# Mutating a nanobody against a DUF2470 protein

The target is a DUF2470 domain-containing protein from Actinomycetota.

Target sequence: MSNPFAPEVIEAITHHMNTDHIADTLVICQGAGGRPDAEDARMTGFDATGADFAVTAAGVESAVRIAWARPLSERAEVRPEIVRLYKSSVGE

Starting nanobody, numbered sequentially rather than by an antibody scheme: DVQLQASGGGSVQAGGSLRLSCVASQNLSRMLVVGWYRQVPGSQRERVALIFKDTPNYAGSVEGRFTISRDNAKNSIYLQMNNLKPEDSAVYYCRASRGRSYWGQGTQVTVSS

The two are predicted to dock like this:
């Protein structure tokens, strides 16, 4: 029902991904997001159950949702889940 | 920085075949996505085929006629195009990507009826 993460936490993490981890965000959407055709991607937010992304392919933008492995409630849990999604996407 | 050089285009009659090649200056083995796209003037670029890791994916209009492959030892990406149709006429661009995308300069394919 409610998002356990404060809006400023969501914004800070989203901004960080979209400025410092643009390439990683695209890889996550290509792999875990099931969109290997994606040419660009950004994180748009997240909640207890997953993260939301916008991907672009051939000039068309669409939404992609990727579930966390388990519900999250603490800020400190988010980065490990993002790392897990990245590792699963590169197959390492 | 990675540079891609596409070649193998040309003119053929409908029903014919062509093989496109794309040579990367380095590091093709590190790329997660390799692919071929095509564009006619005035239209958006469209995906023809890609390989994500080891899995190929094709546009419906070319499935069964085109085969994408990669040879990491030669830093090369290939597109075998069989049973060509006039609607396959376009400039073909190769792509390699791991987060960032690198694009070839294009090679023209012209199929006459």
């Amino acid at each position: 029902m409610s998002n356990p993460f404060a809006p400023e936490v969501i914004e800070a993490i989203t901004h960080h991904m979209n400025t410092d981890h643009i390439a990683d965000t695209l890889v996550i959407c290509q792999g875990a997001g099931g969109r290997p055709d994606a040419e660009d991607a950004r994180m748009t937010g997240f909640d207890a159950t997953g993260a939301d992304f916008a991907v672009t392919a051939a000039g068309v933008e669409s939404a992609v949702r990727i579930a966390w492995a388990r519900p999250l409630s603490e800020r400190a849990e988010v980065r490990p889940e993002i790392v897990r999604l990245y590792k699963s996407s590169v197959g390492e | 920085d990675v540079q891609l050089q596409a070649s193998g285009g040309g003119s053929v009659q409908a029903g014919g075949s062509l093989r496109l090649s794309c040579v990367a200056s380095q590091n093709l083995s590190r790329m997660l996505v390799v692919g071929w796209y095509r564009q006619v003037p005035g239209s958006q670029r469209e995906r023809v085929a890609l390989i994500f890791k080891d899995t190929p994916n094709y546009a419906g209009s070319v499935e069964g006629r085109f085969t994408i492959s990669r040879d990491n030892a030669k830093n090369s990406i290939y597109l075998q195009m069989n049973n060509l149709k006039p609607e396959d006429s376009a400039v073909y661009y190769c792509r390699a990507s791991r987060g960032r995308s690198y694009w070839g300069q294009g090679t023209q394919v012209t199929v006459s009826s």

Every structure here is computed, and every effect comes from comparing predicted interfaces rather than from measurements.

## R to K at position 95, S to K at position 97

In the binder's CDR3 loop, R95 hydrogen-bonds to the backbone of target A38, while S97 grazes target Q30. Basically, putting lysine at both positions pushes predicted binding sharply downward. The model cannot place this variant reliably. Lysine keeps arginine's charge but lacks its broad hydrogen-bonding tip, which may matter, though either mutation could be responsible.

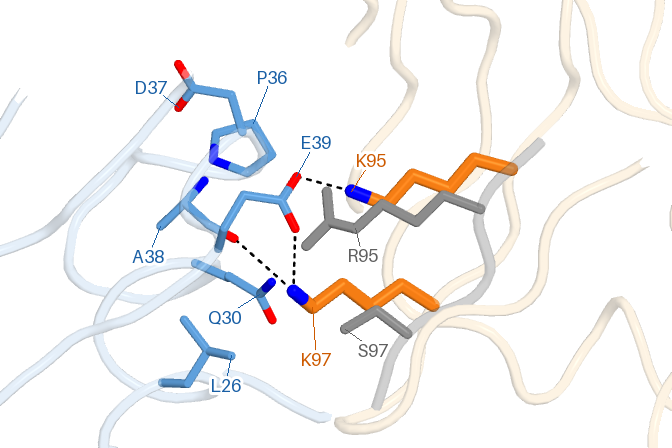
R95K and S97K near target Q30 and P36 to E39, with old side chains gray, new ones orange and target residues blue. Only one of the repeated predictions is pictured each time, with dashes for its possible hydrogen bonds; the description keeps to bonds found in a majority of the models.

## L to F at position 32

L32, in CDR1, rests against the target's hydrophobic V27 and V90. Following the switch to phenylalanine, this binder is expected to bind much less tightly. No dependable binding arrangement emerges. A rigid aromatic ring may simply fit these valines poorly.

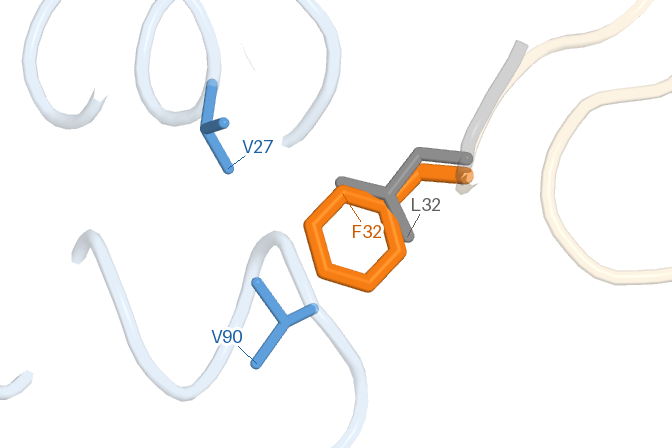
L32F beside target V27 and V90.

## V to H at position 33, R to H at position 95

CDR1's V33 brushes target Q30 and P36, and R95 bonds to A38. The double histidine change seems to hurt predicted binding badly, leaving the binder's position uncertain. Histidine could crowd position 33 or fall short of the target backbone from position 95.

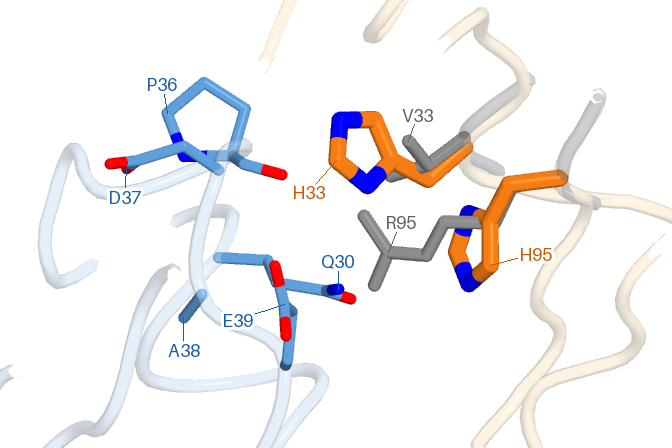
V33H and R95H, overlaid on the earlier design's pose, near target Q30 and P36 to E39.

## S to T at position 97

The binder's S97 makes only light contact with target Q30. Per the model, threonine probably lowers affinity, and the complex is no longer well defined. The hydroxyl survives, so the added methyl group may crowd this spot or disturb the loop.

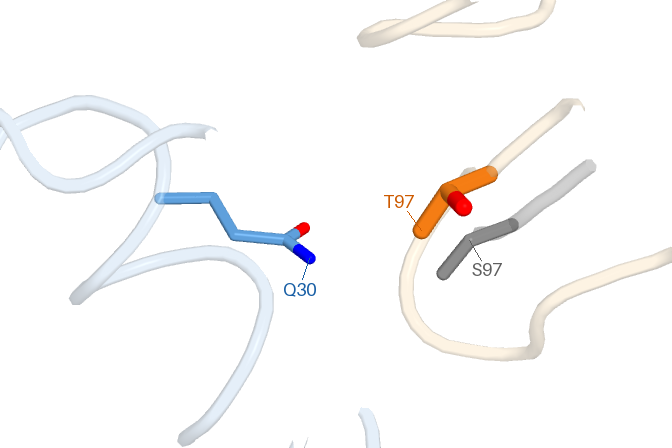
S97T beside target Q30.

## V to A at position 33, R to S at position 95

These mutations shrink both V33, next to target Q30 and P36, and R95, the partner of target A38. Basically, the pair drives modelled binding far downward. There is no trustworthy complex to inspect, but serine is presumably too short to replace arginine's bond.

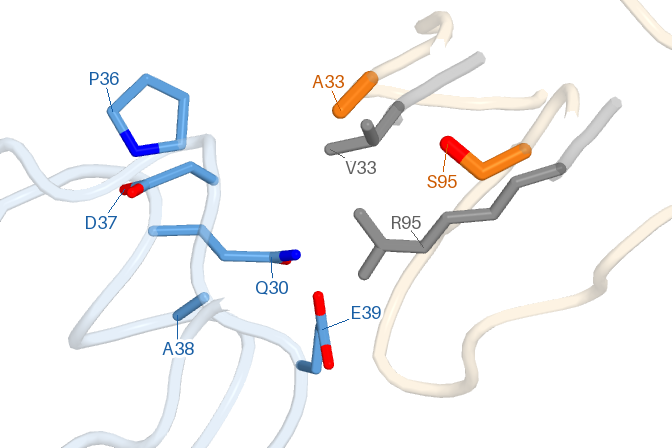
V33A and R95S near target Q30 and P36 to E39.

## F to V at position 52, G to L at position 99

F52, in CDR2, lies against target Q30, G31 and P36, while CDR3's G99 skims A23, L26 and V27 on a target helix. Following these mutations, predicted binding is much weaker, with no settled placement. Losing the ring's broad surface could explain this, as could adding bulk beside the helix.

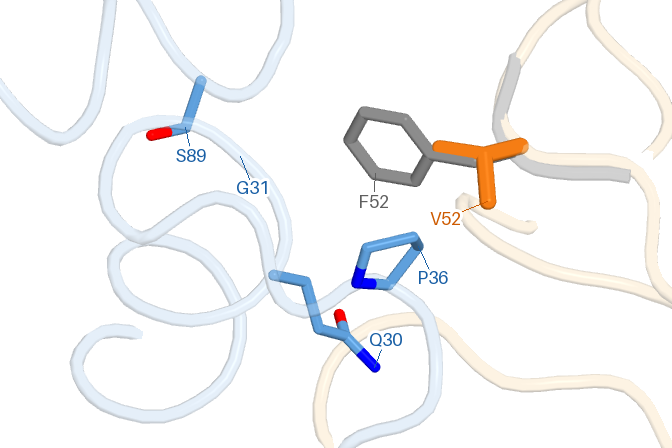
F52V, overlaid on the earlier design's pose, with target Q30, G31, P36 and S89.

## V to T at position 33

This variant alters only V33, at the edge of target Q30 and P36. The threonine change seems to hurt predicted binding, and the model becomes unsure where the binder sits. Threonine has nearly valine's shape, which suggests that a polar hydroxyl is unwelcome here.

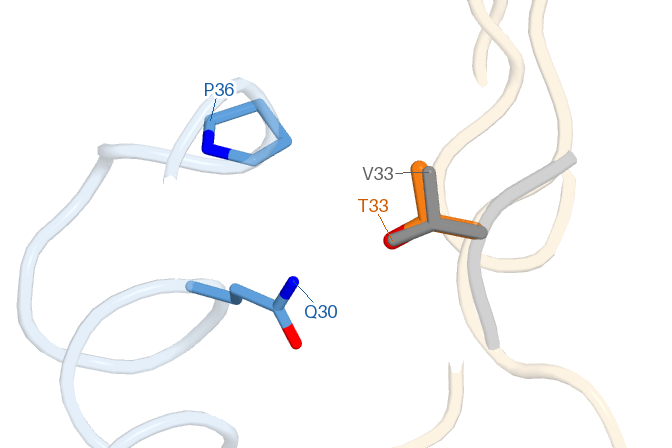
V33T beside target Q30 and P36.

## R to S at position 95

Here R95, with its bond to the backbone of target A38, is replaced alone. Per the model, serine probably lowers affinity a great deal and leaves the complex unresolved. This mutation suffices for a large loss, so the earlier pairing says little about alanine at 33. Arginine's reach and hydrogen-bonding tip both plausibly matter.

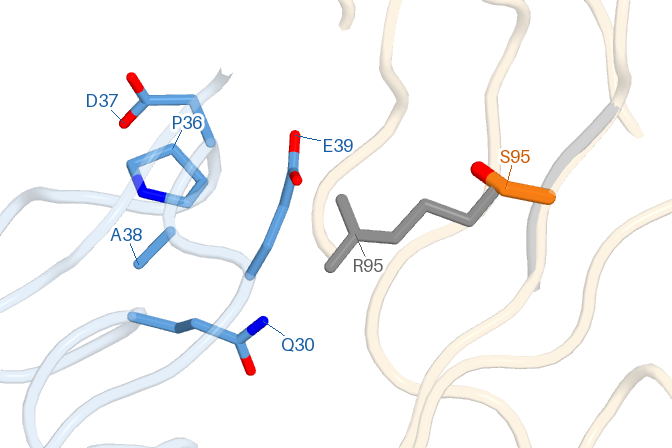
R95S, overlaid on the earlier design's pose, near target Q30 and P36 to E39.

## N to S at position 57, R to Y at position 98

CDR2's N57 has no consistent target contact, while CDR3's R98 forms a salt bridge with E92, the target's last residue. Basically, these mutations push predicted binding upward, and the variant becomes the parent sequence.

S57 still has no regular partner, and Y98 gives up the salt bridge for a light touch on target V27. A ring may suit this hydrophobic area better than a charge tied to a chain end. Still, the sparse contacts do not explain the gain, and neither mutation is tested alone.

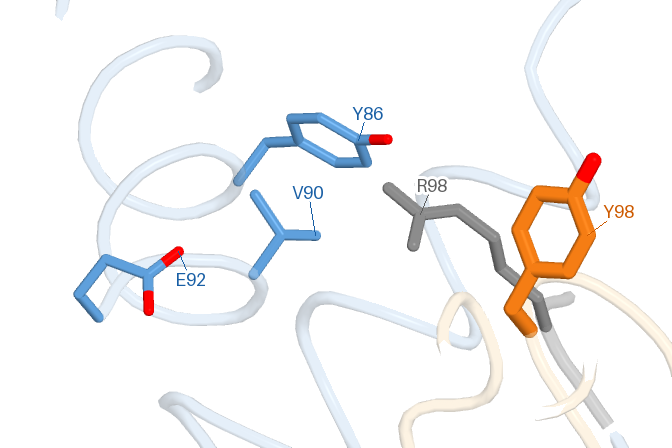
R98Y near target Y86, V90 and E92.

## L to I at position 50

L50, in CDR2, nestles against P36 and D37 in a target loop. Following the move to isoleucine, the binder is predicted to bind less tightly than the parent sequence. I50 keeps P36 but loses D37. Isoleucine branches closer to the backbone, so it probably covers the loop less well.

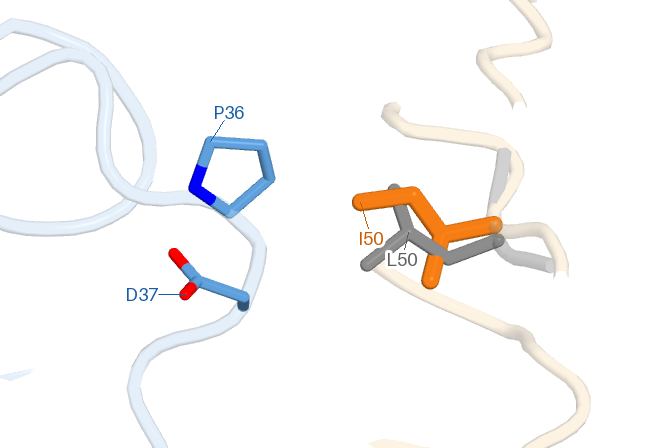
L50I beside target P36 and D37.

## L to F at position 32, F to Y at position 52

L32 contacts target V27 and V90, and F52 covers target Q30, G31 and P36. The combined change seems to hurt computed binding severely, and no clear complex forms in the model. Phenylalanine at 32 was already costly alone, so the effect of tyrosine at 52 stays unknown.

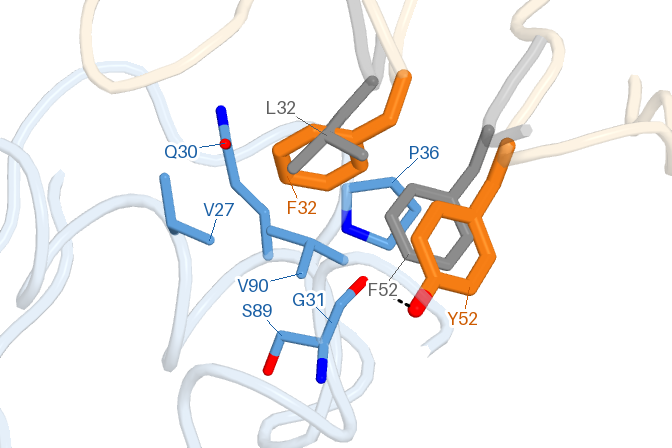
L32F and F52Y among target V27, Q30, G31, P36, S89 and V90.

## S to N at position 101

CDR3's S101 only just reaches E39, on a target strand. Per the model, asparagine probably boosts affinity substantially. N101 lies against E39 and hydrogen-bonds to its backbone, likely because the longer amide side chain spans a gap that serine cannot. This variant becomes the parent sequence, carrying S57 and Y98 along.

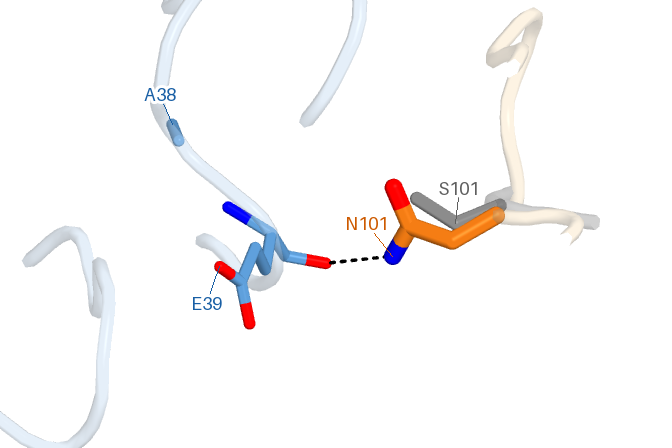
S101N beside target A38 and E39.

## K to L at position 53

In the parent sequence, CDR2's K53 hydrogen-bonds to the backbone of target S88 and S89, near the end of a helix. Basically, leucine sends predicted binding downward. L53 merely brushes target S89, V90 and G91. Helix ends expose carbonyl oxygens that suit lysine's charged amine, and leucine has nothing comparable to offer them.

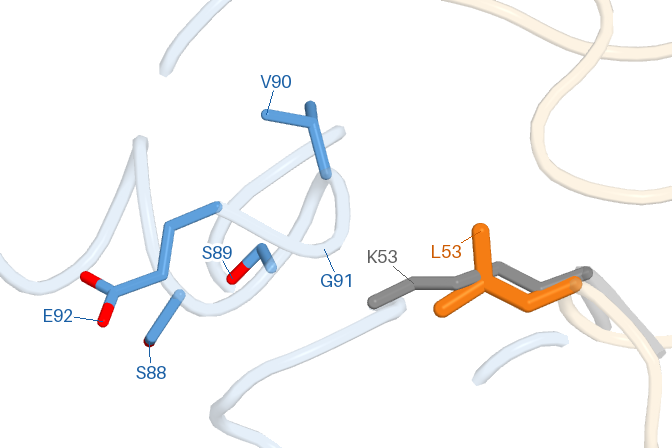
K53L beside target S88 to E92.

## L to M at position 32

L32 touches both V27 and V90, which belong to separate target helices. Following its replacement with methionine, the binder is expected to hold the target less tightly. M32 keeps V27 but trades V90 for Q30. Together with the phenylalanine result, this suggests that leucine's compact, branched shape matters beyond its hydrophobicity.

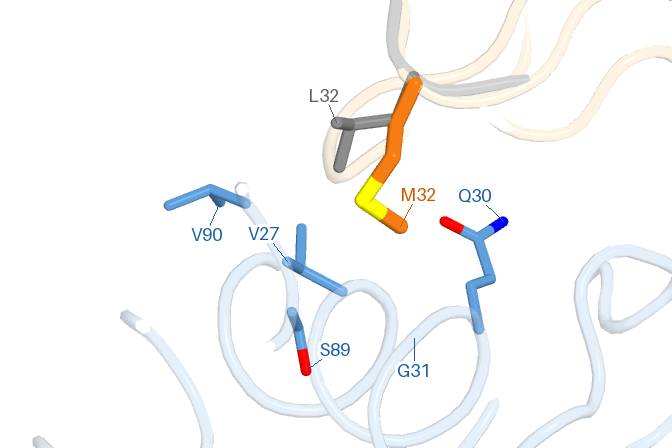
L32M among target V27, Q30, G31, S89 and V90.

## L to H at position 50, G to S at position 99

L50 sits against target P36 and D37, and G99 passes close to target A23, L26 and V27. This two-residue change seems to do heavy damage to predicted binding, with no reliable placement of the binder. Polar histidine may suit the proline poorly, or even serine may be too large at 99.

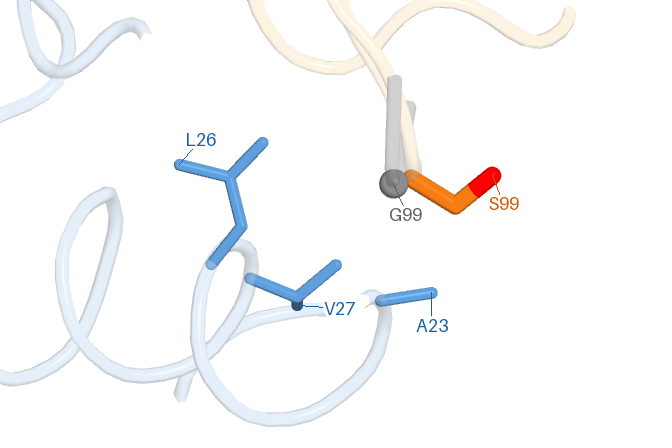
G99S beside target A23, L26 and V27.

## F to V at position 52, G to T at position 99

This variant removes F52's ring from target Q30, G31 and P36, and adds a side chain where G99 skims the target helix. Per the model, the pair probably lowers affinity steeply, leaving the binding arrangement in doubt. The result resembles the earlier valine and leucine pairing, but both positions change each time, so their effects remain entangled.

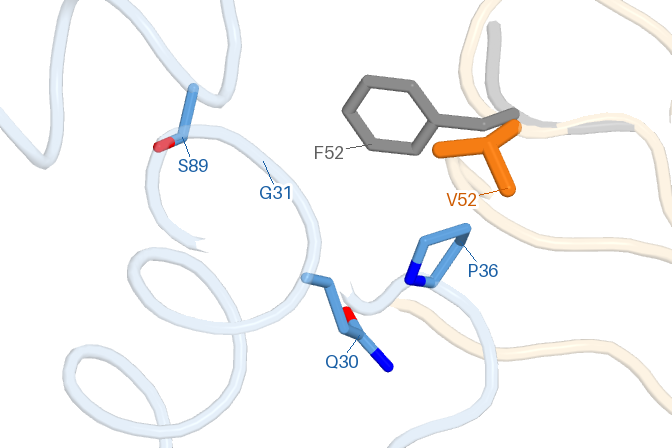
F52V, overlaid on the earlier design's pose, near target Q30, G31, P36 and S89.

## Y to F at position 98, G to M at position 99

In the current parent sequence, Y98 presses against target V27 and V90 and hydrogen-bonds to target Y86, while G99 lightly touches A23, L26 and V27. Basically, these mutations pull predicted binding a long way down.

F98 keeps both valine contacts but lacks the hydroxyl that bonded to Y86. M99 leans on A23, and the binder's L32 loses its contact with V27. Methionine may wedge the surfaces apart, although the missing hydrogen bond could also account for the drop.

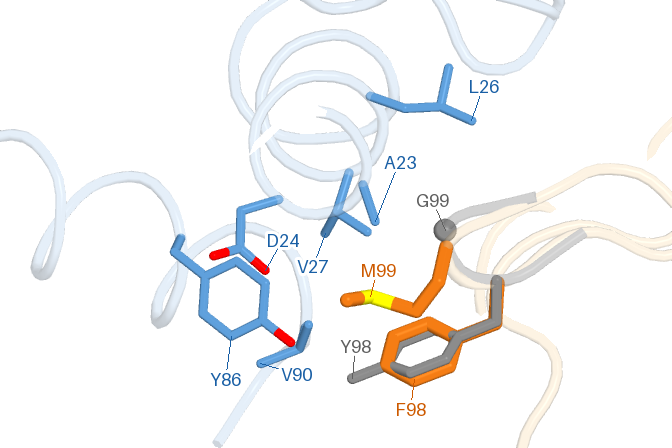
Y98F and G99M near target A23, L26, V27, Y86 and V90.

## K to V at position 53, D to W at position 54

K53 bonds to the backbone of target S88 and S89, while its CDR2 neighbor D54 has no lasting target contact. Following these mutations, the binder is predicted to bind far less tightly, and its position is unclear. Valine, like leucine, cannot make lysine's bonds, and the bulky tryptophan may add to the cost.

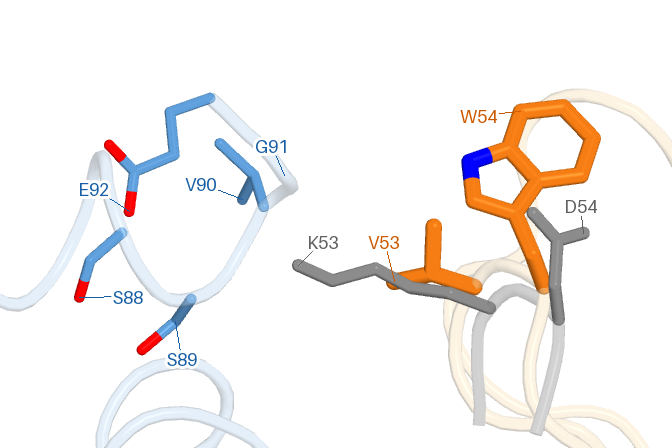
K53V and D54W near target S88 to E92.

## The resulting design

The best design carries N to S at position 57, R to Y at position 98 and S to N at position 101. Its interface is modelled with confidence, and its predicted binding is far better than the starting nanobody's.

Final sequence: DVQLQASGGGSVQAGGSLRLSCVASQNLSRMLVVGWYRQVPGSQRERVALIFKDTPSYAGSVEGRFTISRDNAKNSIYLQMNNLKPEDSAVYYCRASYGRNYWGQGTQVTVSS

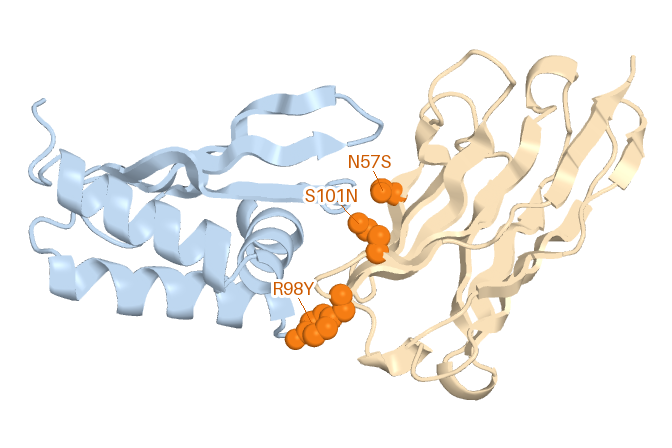
The final complex, with the target pale blue, the binder pale orange and side chains that differ from the start as orange spheres.

## What this target wants from a binder

The predictions favor closely fitted nonpolar side chains over the target's helices and neighboring loop. The binder's L32 and Y98 cover V27 and V90, with tyrosine's hydroxyl reaching Y86. V33, L50 and F52 gather around target P36, and F52 extends to Q30 and G31.

They also favor hydrogen-bonding side chains long enough to reach exposed target backbone: R95 for P36 and A38, K53 for S88 and S89, and N101 for E39. The small S97 bonds to target Q30, while framework residues R45 and W103 meet target E39 through a salt bridge and close contact, respectively.

The model disfavors shortening R95, making position 53 hydrophobic, and even mild swaps such as methionine at 32, threonine at 33 or 97, and isoleucine at 50. Keeping F52 and G99 also looks prudent, though neither is ever mutated alone.